Client: What surface of the target does this nanobody cover? The target is a polymerase nucleotidyl transferase domain-containing protein from Campylobacterota.

Target sequence: MPDKNQILSTLRAYKEEYGNRYGIEEIGIFGSYARGDAKEDSDVDIFLKLRHSNLFLLSRIRIELEELLGIHTDLVQLRERMNQSLKKHIEQEAISA

Starting nanobody: QVQLQESGGGLVQAGGSLRLSCAKSGRTYDVVVMGWFRQAPGKEREFVAAISWNDGSTNYADSVKGRFTILRDKGMNTAYLQMNSLEPEDTAVYYCAANAVSRLTGRLSLFWGQGTQVTVSS

Modelled complex:
Amino acid sequence: MPDKNQILSTLRAYKEEYGNRYGIEEIGIFGSYARGDAKEDSDVDIFLKLRHSNLFLLSRIRIELEELLGIHTDLVQLRERMNQSLKKHIEQEAISA
Amino acid sequence: QVQLQESGGGLVQAGGSLRLSCAKSGRTYDVVVMGWFRQAPGKEREFVAAISWNDGSTNYADSVKGRFTILRDKGMNTAYLQMNSLEPEDTAVYYCAANAVSRLTGRLSLFWGQGTQVTVSS
């Protein structure tokens, strides 16, 4: 089970390698790994902001991150138009890489 | 390997409609997303529309919202792009694309169709 700091280091490296190509403005974690109460089978909850998004890019990023982290990953794009309770929840817990 | 067979392009007057289709063949990959990109002469290939294979959710480039509709038929492994209210600026080669996961290795790959010319005259 990777710890919080290992996850953030991986996301930081990913953003440095692919950030310009994919238009990644911000990437980080929320949920149990961000709170510090993750269990061995917890998914990693990842948020990101993209300059221009499409389903091809989102599916590619999710799968690449799952490969790099070795753990199931939930990916949420932060958008201006989204469920505002979810957005607020993510922003309250967010730790940017 | 995945093969993407495209059809439906052609010449149309401004204000007209066309429907593109893209049929996926090959049994070793599961589609995750299908959609279209387009490339006009002297420009970079740009995203047009995509549909998620599982849940049918869609997304569109701003330039085509309200005019284009992407649909899928899972049984036929085919995506359709209905293009209405076409403008000369829509003139491009339209490329079907698919993100698909290998049943053998689990790896995601991006596959492209051969491209279909769409020409919109004024």

Consultant: It covers a helical patch bearing target L55, F56, S59, R60 and I63, with S53 and N54 just before it. Binder V33, F37, F47, A50, A97, N99 and L110 gather around the ring of target F56. Numbering is sequential along each chain and follows no antibody scheme. Every structure and outcome here is computed, and none is measured.

Client: Round one makes T58->L in the binder's CDR2. What happens?

Consultant: The predicted effect is neutral, so the starting design remains the incumbent, the best so far. Threonine only grazes target L55, and the more hydrophobic leucine does no more.

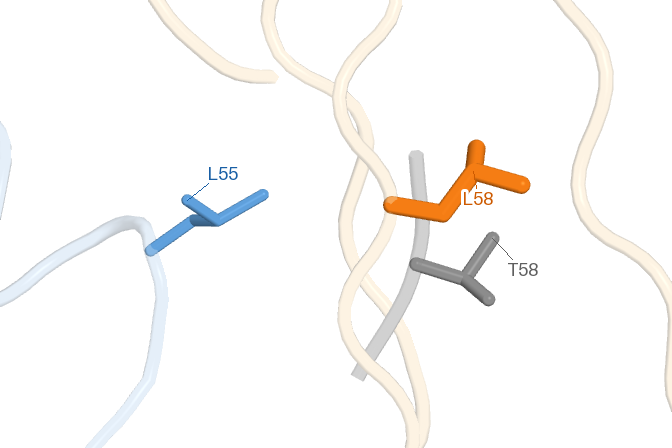
T58->L beside target L55, with the old side chain gray, the new one orange and target residues blue. The close-ups each come from a single predicted structure, whose polar contacts are dashed; only those that persist from model to model count as bonds in the text.

Client: What about L110->E, in CDR3?

Consultant: That is a predicted gain, and it becomes the incumbent. Leucine lay against target F56, whereas glutamate rests on target R60 and forms a salt bridge with it. Pairing opposite charges plausibly explains the gain, even though binder K65 now sits near the like charge of target R81.

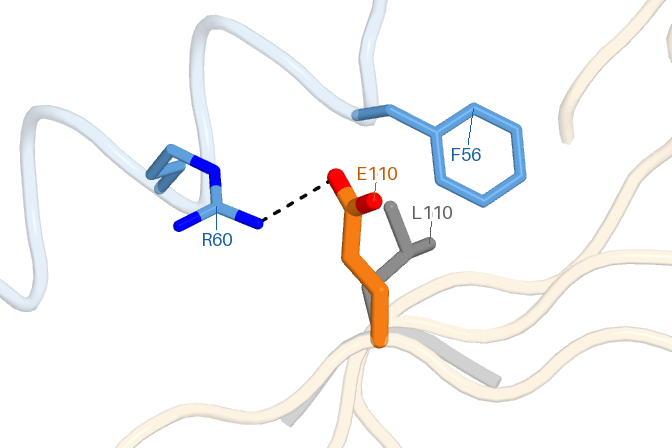
L110->E with target F56 and R60.

Client: With E110 in place, how does I51->V in CDR2 fare?

Consultant: It is predicted to be harmless but no improvement, so I51 stays. Both side chains merely brush target L55. Binder K65 is no longer close to target R81, which suggests that this pairing costs little.

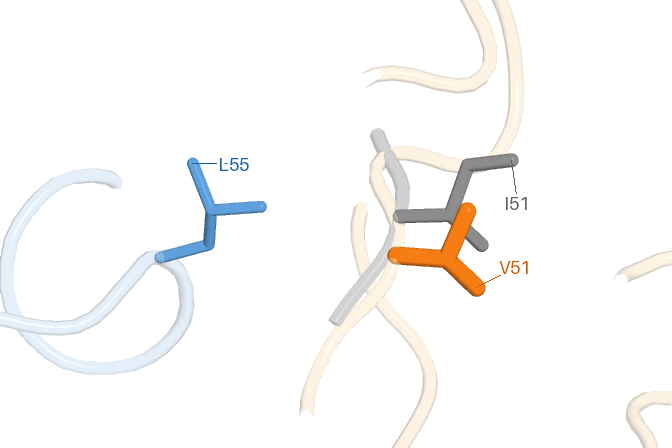
I51->V beside target L55.

Client: And its neighbour, with S52->F?

Consultant: The variant is far less likely to bind, by the model, and is dropped. Serine sits at the very edge of target L55. With phenylalanine, the nanobody has no reliable placement on the target, so there are no new contacts to read. The ring may simply be too large for the space.

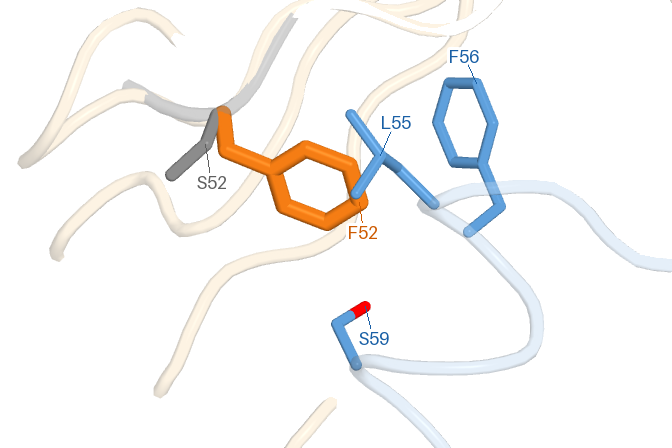
S52->F laid onto the earlier design's pose, with target L55, F56 and S59.

Client: Round five tries N99->L in CDR3. What does that do?

Consultant: It is predicted to be helpful and joins E110 in the incumbent. Asparagine lay against target F56 and hydrogen-bonded to its backbone and to target S59. Leucine gives up those bonds but fits against target F56, S59 and R60. Binder F47 loses touch with target F56, and binder K65 leaves the vicinity of target R81. Nonpolar packing may be worth more here than hydrogen bonds, since an amide must shed water to make them.

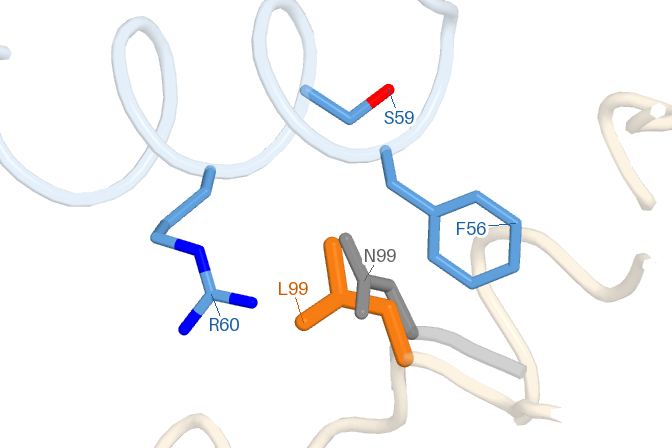
N99->L with target F56, S59 and R60.

Client: What comes of S52->N in CDR2?

Consultant: Predicted binding is about level, and S52 is retained. Asparagine skims target L55 just as serine does. Binder E110 picks up packing against target R60, with no evident benefit.

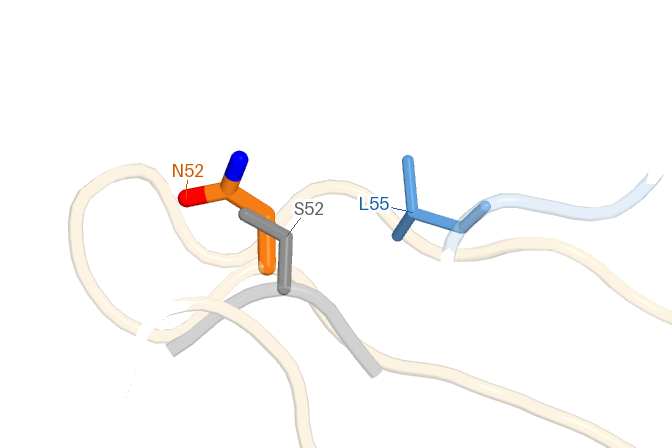
S52->N beside target L55.

Client: How does L99->F compare with the incumbent?

Consultant: It is a much poorer predicted binder, so L99 stays. Phenylalanine keeps leucine's contacts with target F56 and R60 but loses S59. Binder F47 regains target F56, while binder V32 comes away from target I63. Being hydrophobic is apparently not enough: a broad, rigid ring probably fits this spot less well than a branched chain.

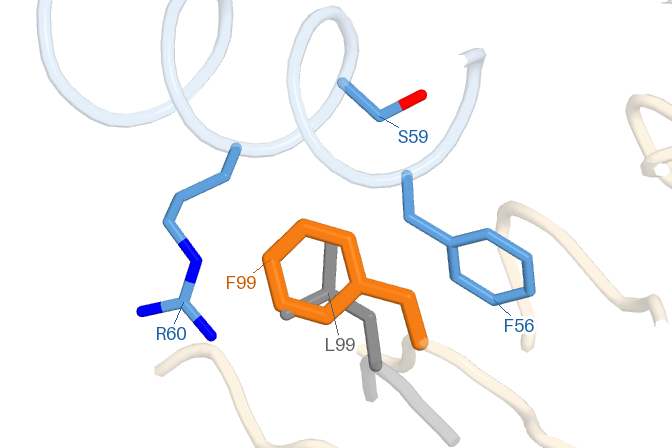
L99->F with target F56, S59 and R60.

Client: Further along CDR3, what about L108->P?

Consultant: The predicted effect is positive, and P108 is carried forward with L99 and E110. Proline meets target R60 and I63, as leucine did. The differences lie elsewhere, with binder F47 now against target F56 and binder V101 against target I63. Proline restricts the backbone, so it may hold the loop in a shape that suits the helix.

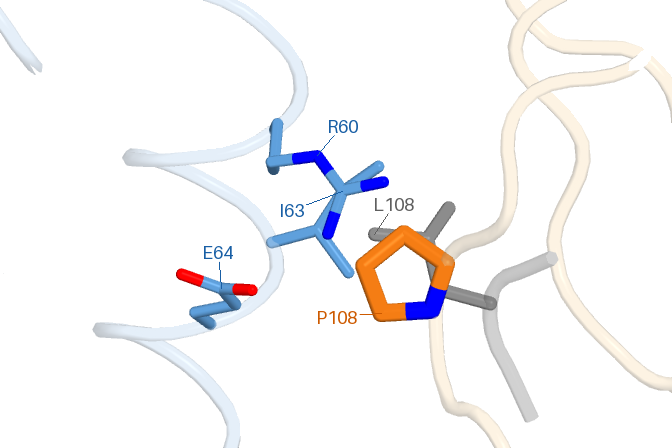
L108->P with target R60, I63 and E64.

Client: Round nine makes V101->I in the same loop. How does it go?

Consultant: It is a predicted loss, and valine stays. Either side chain reaches target I63, but with isoleucine, binder P108 no longer rests on target R60. The extra carbon may nudge the loop out of position.

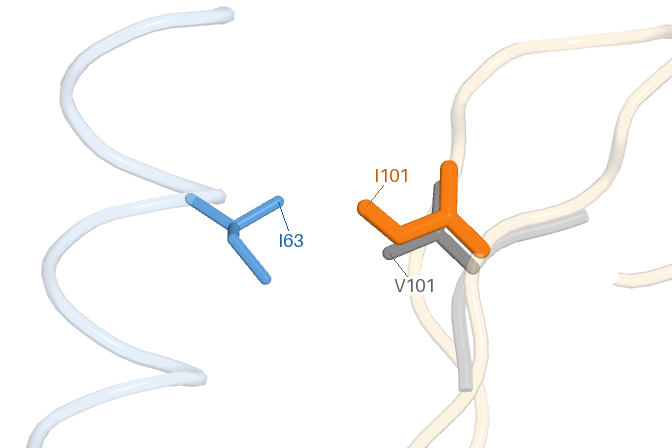
V101->I beside target I63.

Client: What if L99->N restores the starting residue?

Consultant: That is predicted to be very harmful, and the incumbent keeps leucine. Asparagine recovers its hydrogen bonds to target S59 and the F56 backbone, and touches target I63 in place of R60. Binder N59 gains a bond to the backbone of target S53, and binder E110 meets target F56. However, binder F47 and A50 both lose target F56, and binder V101 loses target I63. The added hydrogen bonds seem a poor exchange for that hydrophobic packing.

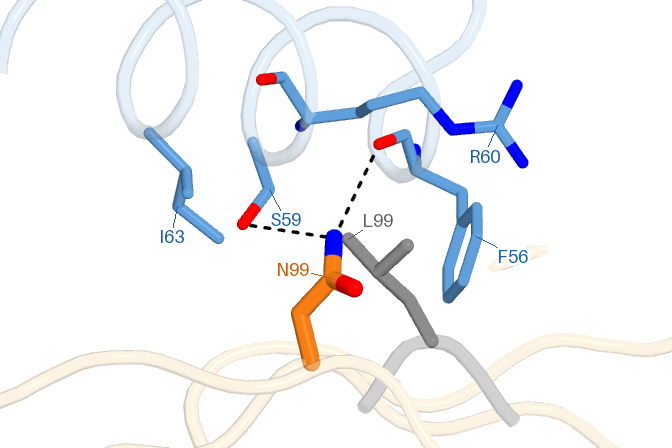
L99->N with target F56, S59, R60 and I63.

Client: Over in CDR1, what does V31->I do?

Consultant: It makes the nanobody less likely to bind, by the model, and is not kept. Neither residue has a lasting contact with the target, yet binder V101 parts from target I63 and binder P108 from target R60. This suggests an indirect effect on how CDR3 sits.

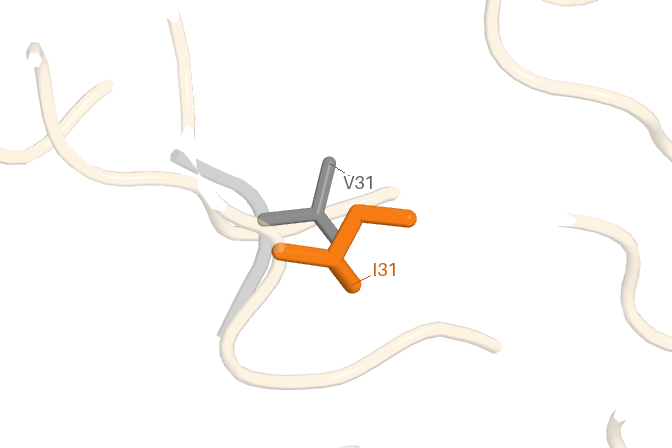
V31->I, with no target residue close enough to be drawn.

Client: And M34->I, also in CDR1?

Consultant: A large predicted loss follows, so M34 remains. Methionine hardly reaches target F56, and isoleucine makes no consistent target contact. Binder F47 and A50 lose target F56, and binder P108 loses target R60. This position usually points into a nanobody's core, where a side chain branching near the backbone could distort the binding face.

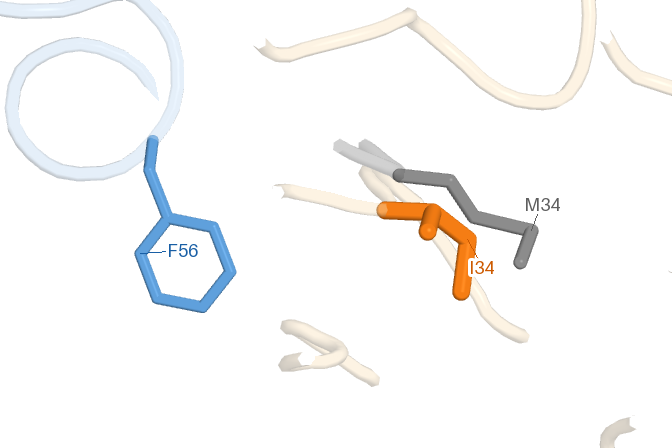
M34->I with target F56.

Client: Round thirteen repeats S52->N, now with P108 present. What is the result?

Consultant: The edit is again predicted to be harmless, and the incumbent is unchanged. Both residues make only glancing contact with target L55. The position appears to accept a modest polar side chain, though it did not accept phenylalanine.

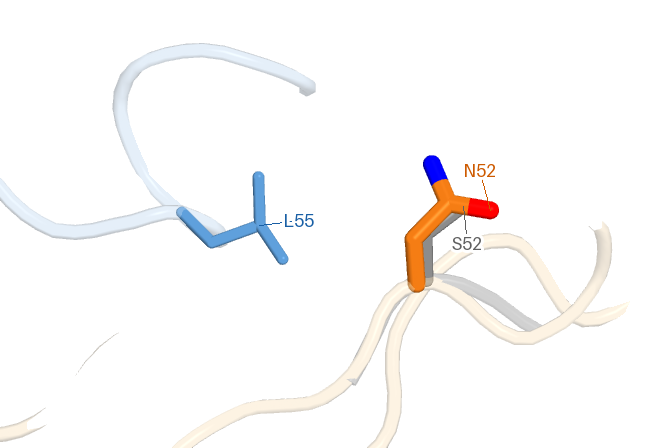
S52->N near target L55.

Client: How about A100->L in CDR3?

Consultant: The predicted effect is negative, and alanine stays. Neither residue steadily engages the target, but binder V101 loses target I63 and binder P108 loses target R60. As with V31->I, added bulk away from the interface may displace the residues that do make contact.

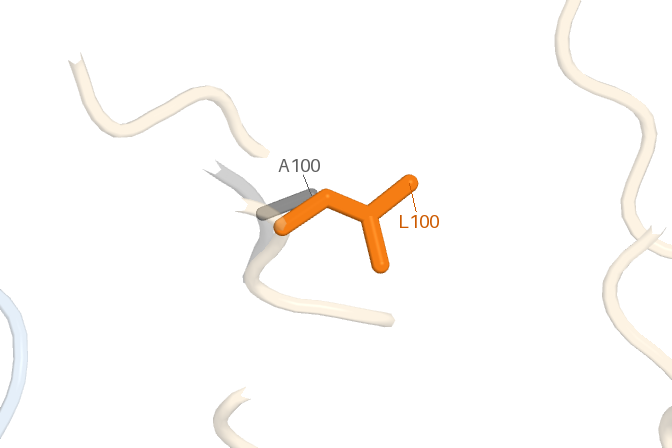
A100->L, with no target residue near enough to be shown.

Client: What happens with N59->Y in the binder's CDR2?

Consultant: The result is a far poorer predicted binder, and it is set aside. Asparagine nestles against target N54 and L55 and hydrogen-bonds to the L55 backbone. Tyrosine retains only the packing on L55. The short amide probably has the right reach for that backbone, whereas tyrosine holds its hydroxyl much farther out.

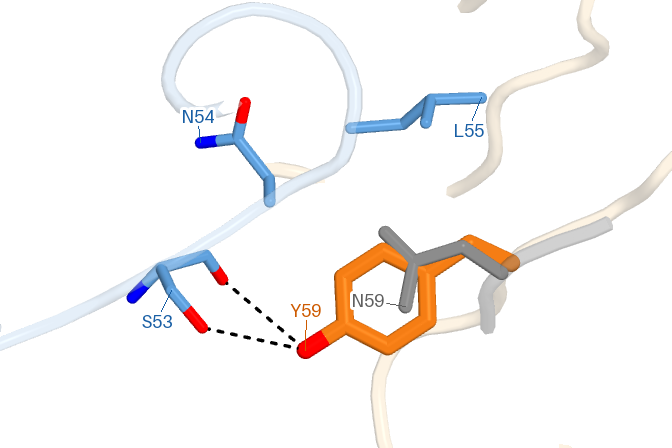
N59->Y with target S53, N54 and L55.

Client: And E110->L, returning to the starting residue there?

Consultant: There is no clear predicted gain or loss, so E110 stays. In this incumbent, glutamate only brushes target F56 and R60, while leucine settles against F56. The salt bridge from round two is absent, so glutamate's earlier advantage may have depended on the loop as it was before L99 and P108.

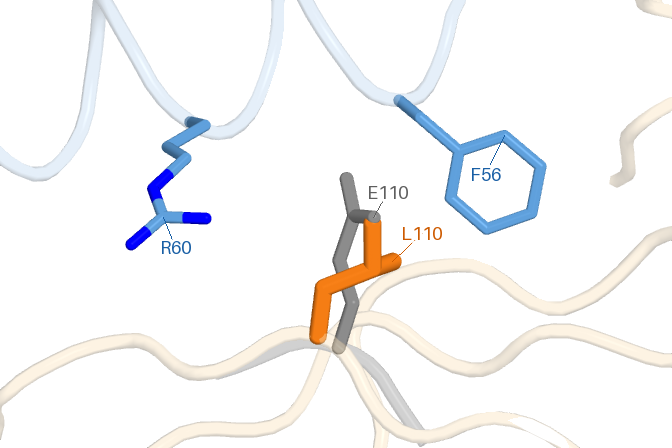
E110->L with target F56 and R60.

Client: Which design is best overall?

Consultant: The incumbent from round eight, carrying N99->L, L108->P and L110->E. It is a far better predicted binder than the start, with moderate confidence in its modelled interface.

Final sequence: QVQLQESGGGLVQAGGSLRLSCAKSGRTYDVVVMGWFRQAPGKEREFVAAISWNDGSTNYADSVKGRFTILRDKGMNTAYLQMNSLEPEDTAVYYCAALAVSRLTGRPSEFWGQGTQVTVSS

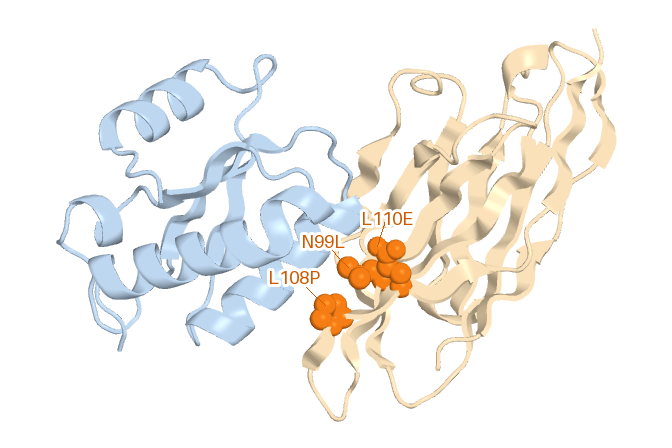
The whole final complex, with the target pale blue, the binder pale orange and side chains that differ from the start as orange spheres.

Client: So what does this target want from a binder?

Consultant: The predictions favor a close, hydrophobic fit around target L55 and F56, supplied by binder V33, F37, F47, A50 and A97, although those positions were never varied. At binder position 99 they favor leucine, spanning target F56, S59 and R60, well above asparagine or phenylalanine. Along the helix, they prefer binder V101 to isoleucine against target I63, and binder P108 to leucine against target R60 and I63. They also favor a short polar anchor, binder N59, bonded to the backbone of target L55.

Binder position 110 accepts glutamate or leucine in the final setting, and positions 51 and 58 tolerate the edits tried. The predictions argue against aromatic rings at binder positions 52, 59 and 99, extra bulk at 31, 100 and 101, and isoleucine at 34. Even residues that scarcely meet the target appear to matter, probably because they hold the contacting side chains in place.